# Side-chain edits in a minibinder against a Deltaproteobacteria BAR domain-containing protein

The target is a BAR domain-containing protein from a Deltaproteobacteria bacterium.

Target sequence: MSERMKMLKEVAICADKFPKKTESLGGIATEAFGNKHKAQIKSLENIANTALKVSDVLDYIKRQTGKSEQDKRWKSKQLGERLLNEIREHLKKDRDTVCKRLNITAEENHLEVYLLLIREFVRQVVIHYEYEISKL

Starting binder sequence: SKEELKKELKQHKKEVKKVYKEAVEALKGNPELIKEFREVLIGIPPNAIQNVKDFVKEAKNISPEEAKEQIEDLKDIKKEHLKIWLRNQ

All structures and binding changes are computational predictions, unconfirmed by measurement.

## 1. Lys83→Arg

In the starting binder, which is the first template, Lys83 of helix 4 lies near the like-charged target Arg63. Lys83→Arg produces essentially unaltered predicted binding. Arginine adds contact with Arg63 but keeps the charge conflict, and the edit is not carried forward.

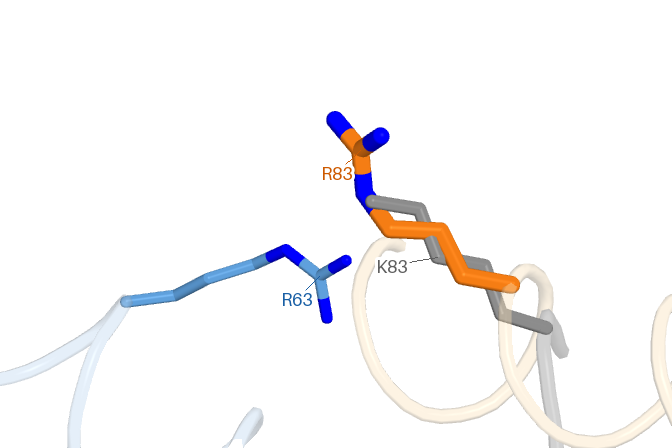
Lys83→Arg beside target Arg63, with the old side chain gray, the new one orange and target residues blue. In every panel, a dashed line is a polar contact in that particular model; the text counts only contacts that most of the models share.

## 2. Asn88→Leu

Binder Asn88, ending helix 4, hydrogen-bonds to the backbone of target Thr50 and rests against target Leu52. It would seem that Asn88→Leu leaves predicted affinity lower. Leucine still meets Leu52 but cannot make the hydrogen bond, which probably explains the loss. The template stands.

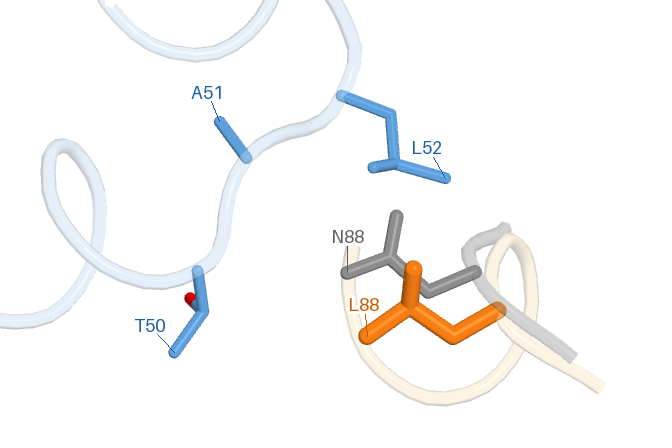
Asn88→Leu with target Thr50, Ala51 and Leu52.

## 3. Lys83→Asp/Arg87→Lys

Binder Lys83 neighbors target Arg63, while binder Arg87 forms a salt bridge with target Asp56 near the positive target Lys53. Introduced into the template, these edits roughly preserve modelled binding. Asp83 now pairs with Arg63, but Lys87 gives up Asp56 and approaches Arg63 itself. With other contacts also shifting, gains and losses may cancel. Neither edit is kept.

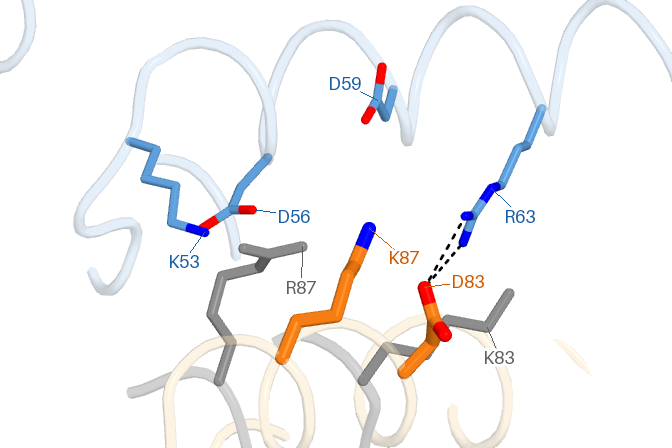
Lys83→Asp/Arg87→Lys with target Lys53, Asp56, Asp59 and Arg63.

## 4. Asn51→Phe

Binder Asn51, on helix 3, hydrogen-bonds to target Asn46. The Asn51→Phe variant's computed affinity increases. The ring lies across target Lys42, Ser43 and Asn46, and burying this stretch of helix plausibly outweighs the lost bond. Asn46 finds new hydrogen-bond partners in binder His81 and the backbone of binder Asn47. Elsewhere, binder Glu69 gains a salt bridge to target Lys36, while binder Asp54 loses one to Lys42. This design becomes the template.

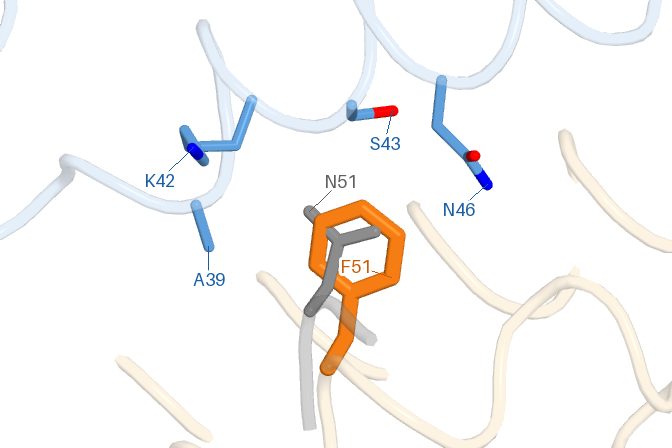
Asn51→Phe with target Ala39, Lys42, Ser43 and Asn46.

## 5. Phe51→Met

Binder Phe51 covers target Lys42, Ser43 and Asn46. If the binder undergoes Phe51→Met, the complex is expected to form less readily. Methionine reaches target Ala39, Lys42 and Ser43 but leaves Asn46, suggesting that a flexible chain covers this surface less well than a flat ring. Phe51 stays.

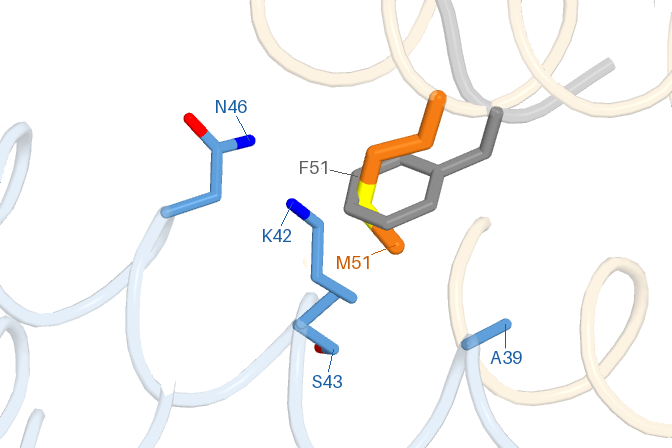
Phe51→Met with target Ala39, Lys42, Ser43 and Asn46.

## 6. Asp73→Met/Glu80→Leu

On binder helix 4, Asp73 hydrogen-bonds to target His37 and Gln40, and Glu80 lies against target Tyr60 while pairing with target Arg63. What Asp73→Met/Glu80→Leu produces is much weaker predicted binding. The binder can no longer be placed reliably, so new contacts are unknown. Hydrophobic replacements probably leave polar target groups unpartnered, although the two edits cannot be separated. Both are discarded.

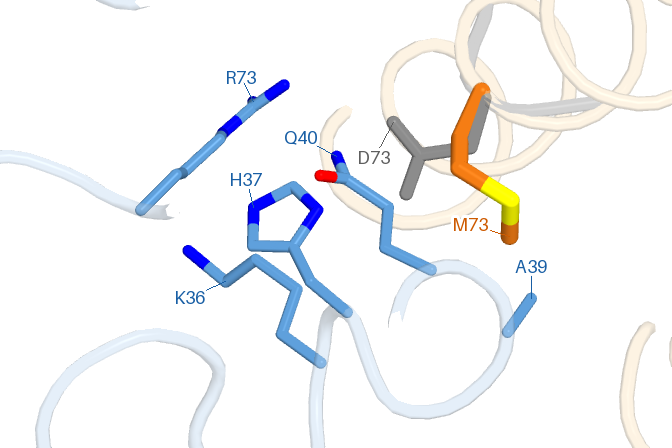
Asp73→Met, laid onto the template's pose, with target Lys36, His37, Ala39, Gln40 and Arg73.

## 7. Arg87→Phe

Binder Arg87 forms a salt bridge with target Asp56, close to target Lys53. It would seem that Arg87→Phe leaves modelled affinity far lower. The ring leans on Lys53 and removes the like-charge pairing, but offers Asp56 no counter-charge. The salt bridge appears to matter more than the repulsion, and the template is unchanged.

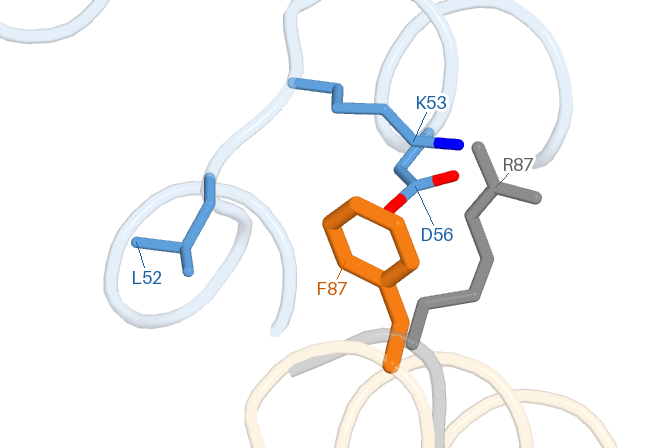
Arg87→Phe with target Leu52, Lys53 and Asp56.

## 8. Phe51→Tyr/Glu69→His

Binder Phe51 sits over target Lys42, Ser43 and Asn46, and binder Glu69 pairs with target Lys36. Made in the template, these edits greatly loosen predicted binding. No dependable binding arrangement emerges. The added hydroxyl may fit poorly, the loss of the acid facing Lys36 may be costly, or both. Neither edit is retained.

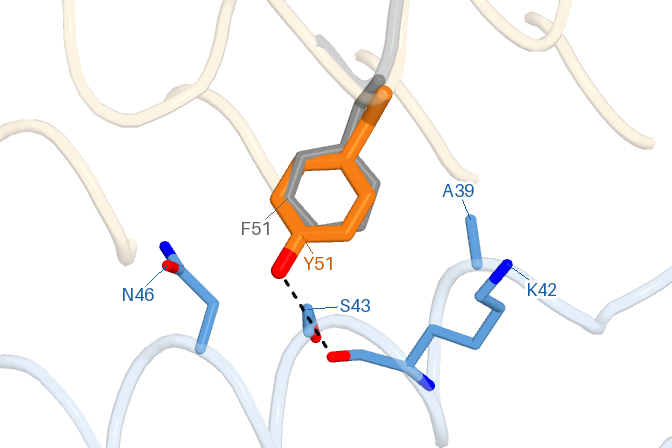
Phe51→Tyr with target Ala39, Lys42, Ser43 and Asn46.

## 9. His81→Tyr

Binder His81 touches target Ser43 and Ile47 and hydrogen-bonds to target Asn46. The His81→Tyr variant's computed affinity decreases sharply. Tyrosine still bonds to Asn46 and touches Ile47, and it adds a bond to the Ser43 backbone. However, the binder loses the links from its Asn47, Glu69 and Asp76 to target Asn46, Lys36 and Gln64, respectively. The larger ring may disturb how the helices seat, and His81 stays.

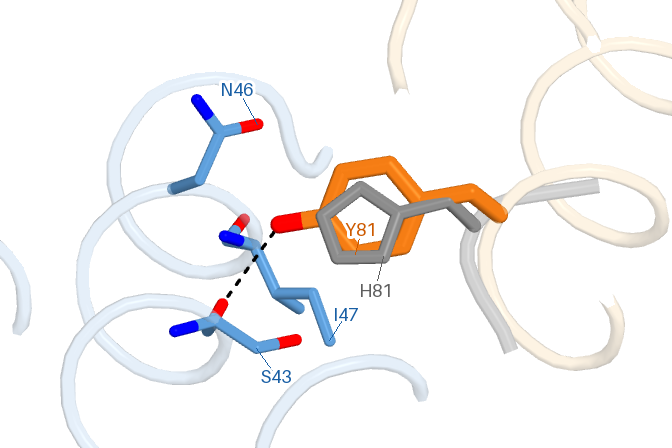
His81→Tyr with target Ser43, Asn46 and Ile47.

## 10. Phe51→Leu/His81→Tyr

Binder Phe51 and His81 both meet target Ser43 and Asn46, with Phe51 also reaching target Lys42 and His81 target Ile47. With Phe51→Leu/His81→Tyr, the complex is expected to form less readily. Leu51 touches only target Ala39, while Tyr81 hydrogen-bonds to Ser43 and Asn46 but leaves Ile47. The decline is milder than with Tyr81 alone, perhaps because leucine leaves tyrosine more room. The template is kept.

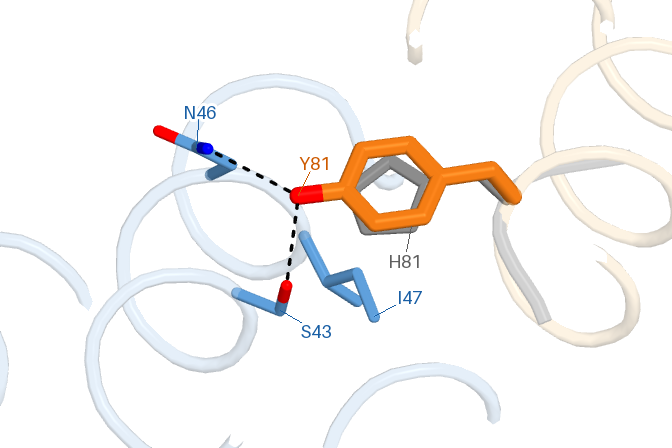
His81→Tyr with target Ser43, Asn46 and Ile47.

## 11. Phe51→Leu/Asn88→Leu

Binder Phe51 rests on target Lys42, Ser43 and Asn46, and binder Asn88 bonds to the target Thr50 backbone beside Leu52. What this pair of edits produces is weaker predicted binding. Leu51 keeps the ring's partners here, while Leu88 keeps target Leu52 but lacks the hydrogen bond. Asn88→Leu was unfavorable alone and could account for the result, leaving the effect of Leu51 uncertain. Both edits are dropped.

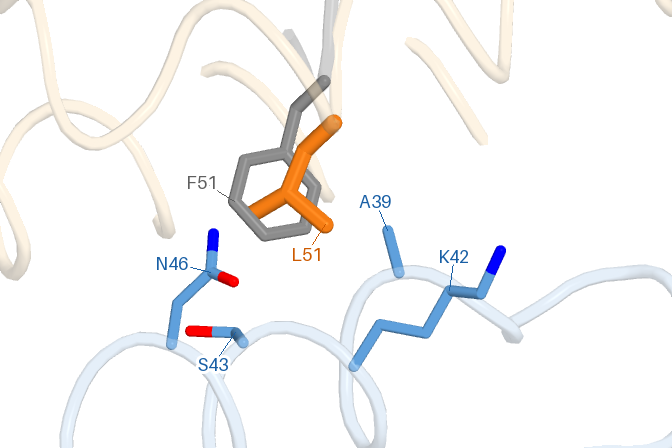
Phe51→Leu with target Ala39, Lys42, Ser43 and Asn46.

## 12. Phe51→Tyr/Gln70→Asp

Binder Phe51 lies along target Lys42, Ser43 and Asn46, and binder Gln70 hydrogen-bonds to the backbone of target Lys36. It would seem that these edits leave computed affinity much lower. The binder's placement is too uncertain to assign contacts. Aspartate is shorter than glutamine and lacks its hydrogen-bond donor, which could matter. Tyr51 is also suspect, being shared with design 8, but is never tested alone. The template stands.

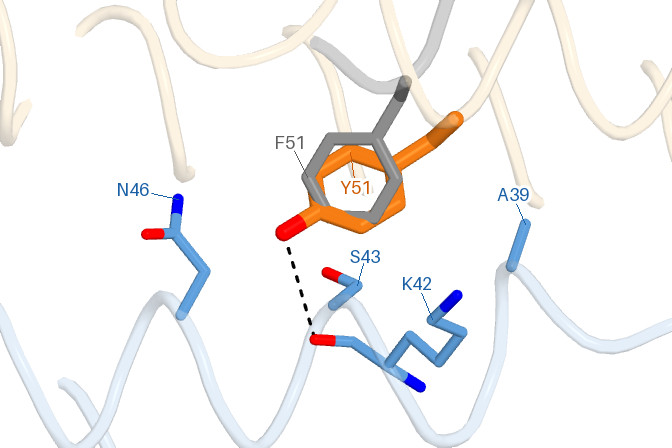
Phe51→Tyr with target Ala39, Lys42, Ser43 and Asn46.

## 13. Gln50→Pro/Leu86→Lys

Binder Gln50 on helix 3 and Leu86 on helix 4 make no lasting contact with the target. Built into the template, the edits approximately preserve modelled binding. Neither replacement engages the target, which probably explains the tolerance, even though proline can disrupt helices. They are not carried forward.

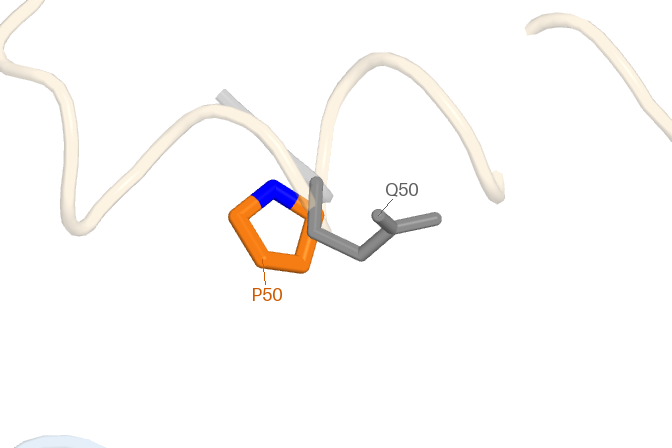
Gln50→Pro, with no target residue near enough to draw.

## 14. Arg38→Lys/Asn61→Lys

Binder Arg38 on helix 2 and Asn61 on helix 3 have no consistent target partners. The Arg38→Lys/Asn61→Lys variant's predicted affinity increases. Neither lysine has a consistent partner either, so the contacts do not explain the gain, and neither edit can be credited alone. This design becomes the template.

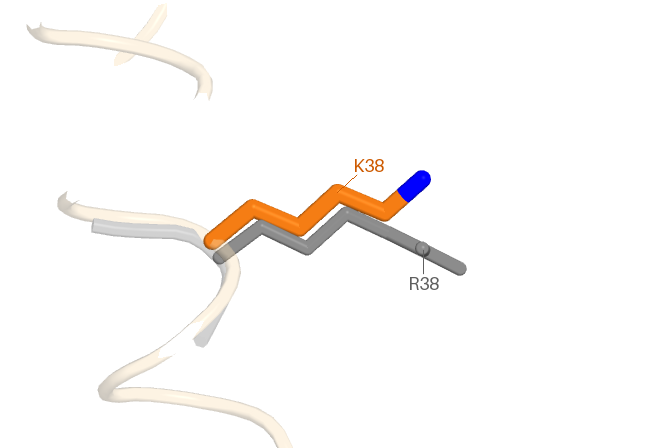
Arg38→Lys, with no target residue within drawing range.

## 15. His12→Asn/Arg87→Lys

Binder His12 on helix 1 makes no persistent target contact, while binder Arg87 pairs with target Asp56 near Lys53. If the binder undergoes these edits, the complex is expected to form more readily. Asn12 also stays off the target, and Lys87 keeps the salt bridge without crowding Lys53. That relief may help, but Lys87 did not hold Asp56 in design 3, and Asn12 may contribute indirectly. Both edits enter the template.

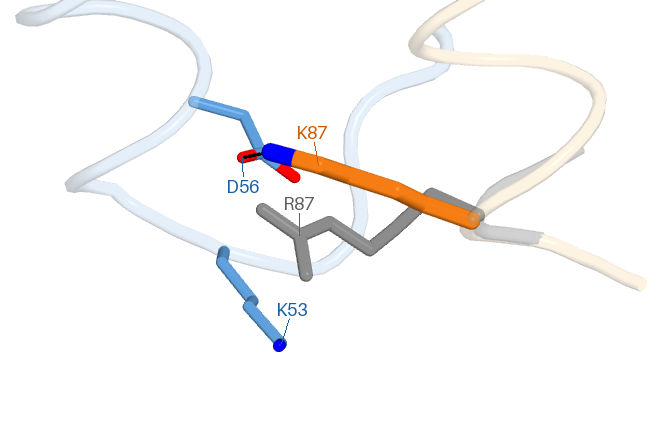
Arg87→Lys with target Lys53 and Asp56.

## 16. Glu69→Asp/Asp73→Ile

Binder Glu69 lies against target Lys36 and forms a salt bridge with it, and binder Asp73 hydrogen-bonds to target His37 and Gln40. What Glu69→Asp/Asp73→Ile produces is weaker modelled binding. The shorter Asp69 pairs with target Arg73 instead, while Ile73 touches His37 and Gln40 without hydrogen bonds. Either change could be responsible, and the template is retained.

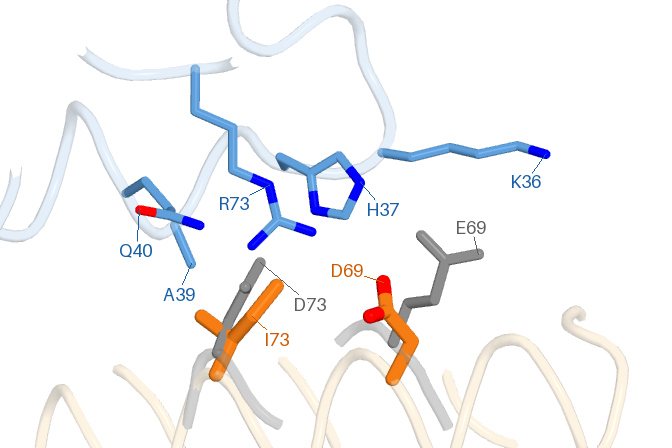
Glu69→Asp/Asp73→Ile with target Lys36, His37, Ala39, Gln40 and Arg73.

## 17. Asn47→Lys/Glu80→Gln

The backbone of binder Asn47 bonds to target Asn46. Binder Glu80 rests against target Tyr60 and Arg63, forming salt bridges with Arg63 and Lys67. It would seem that these edits leave predicted affinity far lower. Gln80 keeps the packing but loses the salt bridges. Lys47 touches target Thr50, and both its backbone and binder His81 lose their bonds to Asn46. The missing negative charge is a likely cause, though it is not isolated. Neither edit is kept.

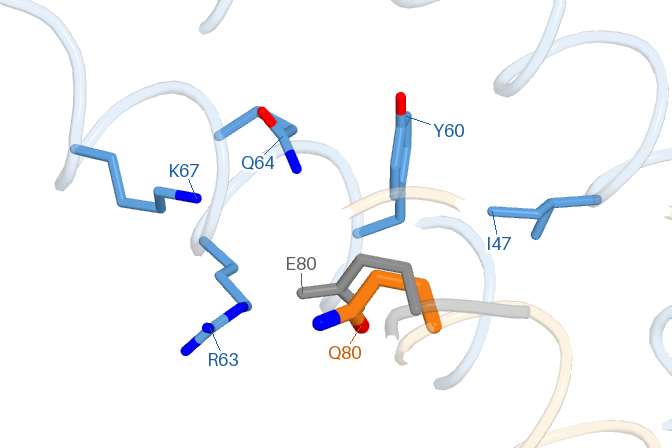
Glu80→Gln with target Ile47, Tyr60, Arg63, Gln64 and Lys67.

## Final design and what the predictions favor

The best design overall is design 15, carrying His12→Asn/Arg38→Lys/Asn51→Phe/Asn61→Lys/Arg87→Lys. Its interface is modelled with confidence, and its predicted binding is far stronger than that of the starting binder.

Final binder sequence: SKEELKKELKQNKKEVKKVYKEAVEALKGNPELIKEFKEVLIGIPPNAIQFVKDFVKEAKKISPEEAKEQIEDLKDIKKEHLKIWLKNQ

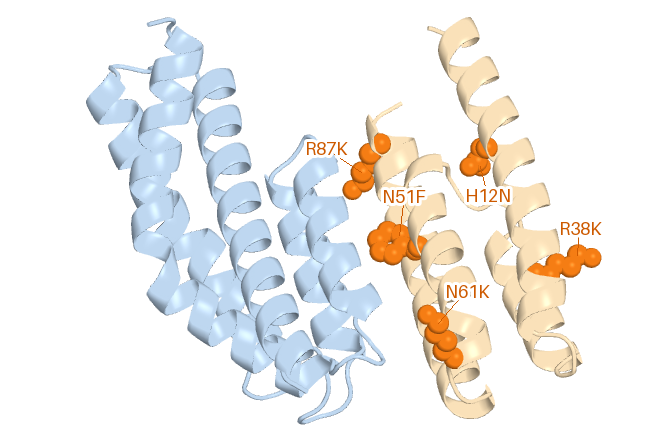
The final complex, with the target pale blue, the binder pale orange and side chains differing from the start as orange spheres.

The predictions favor a largely polar binder helix 4, supported from helix 3 by phenylalanine at position 51 over target Lys42, Ser43 and Asn46. Single edits also support histidine at binder position 81, a positive side chain at 87 for target Asp56, and asparagine at 88 for the target Thr50 backbone.

Evidence from paired edits is less direct. It favors keeping binder Glu69 and Gln70 at target Lys36, Asp73 at target His37 and Gln40, and Glu80 at target Arg63 and Lys67. Three further binder residues contribute contacts but are untested: Asp76 meets target Gln64 and Lys67, Ile77 meets Ala39 and Ser43, and Ile84 meets Ile47 and Asp56. Binder position 83 appears permissive.

The predictions disfavor methionine at binder position 51, probably tyrosine there too, and tyrosine at 81. Most consistently, they argue against trading the binder's salt bridges or hydrogen bonds along helix 4 for hydrophobic contact.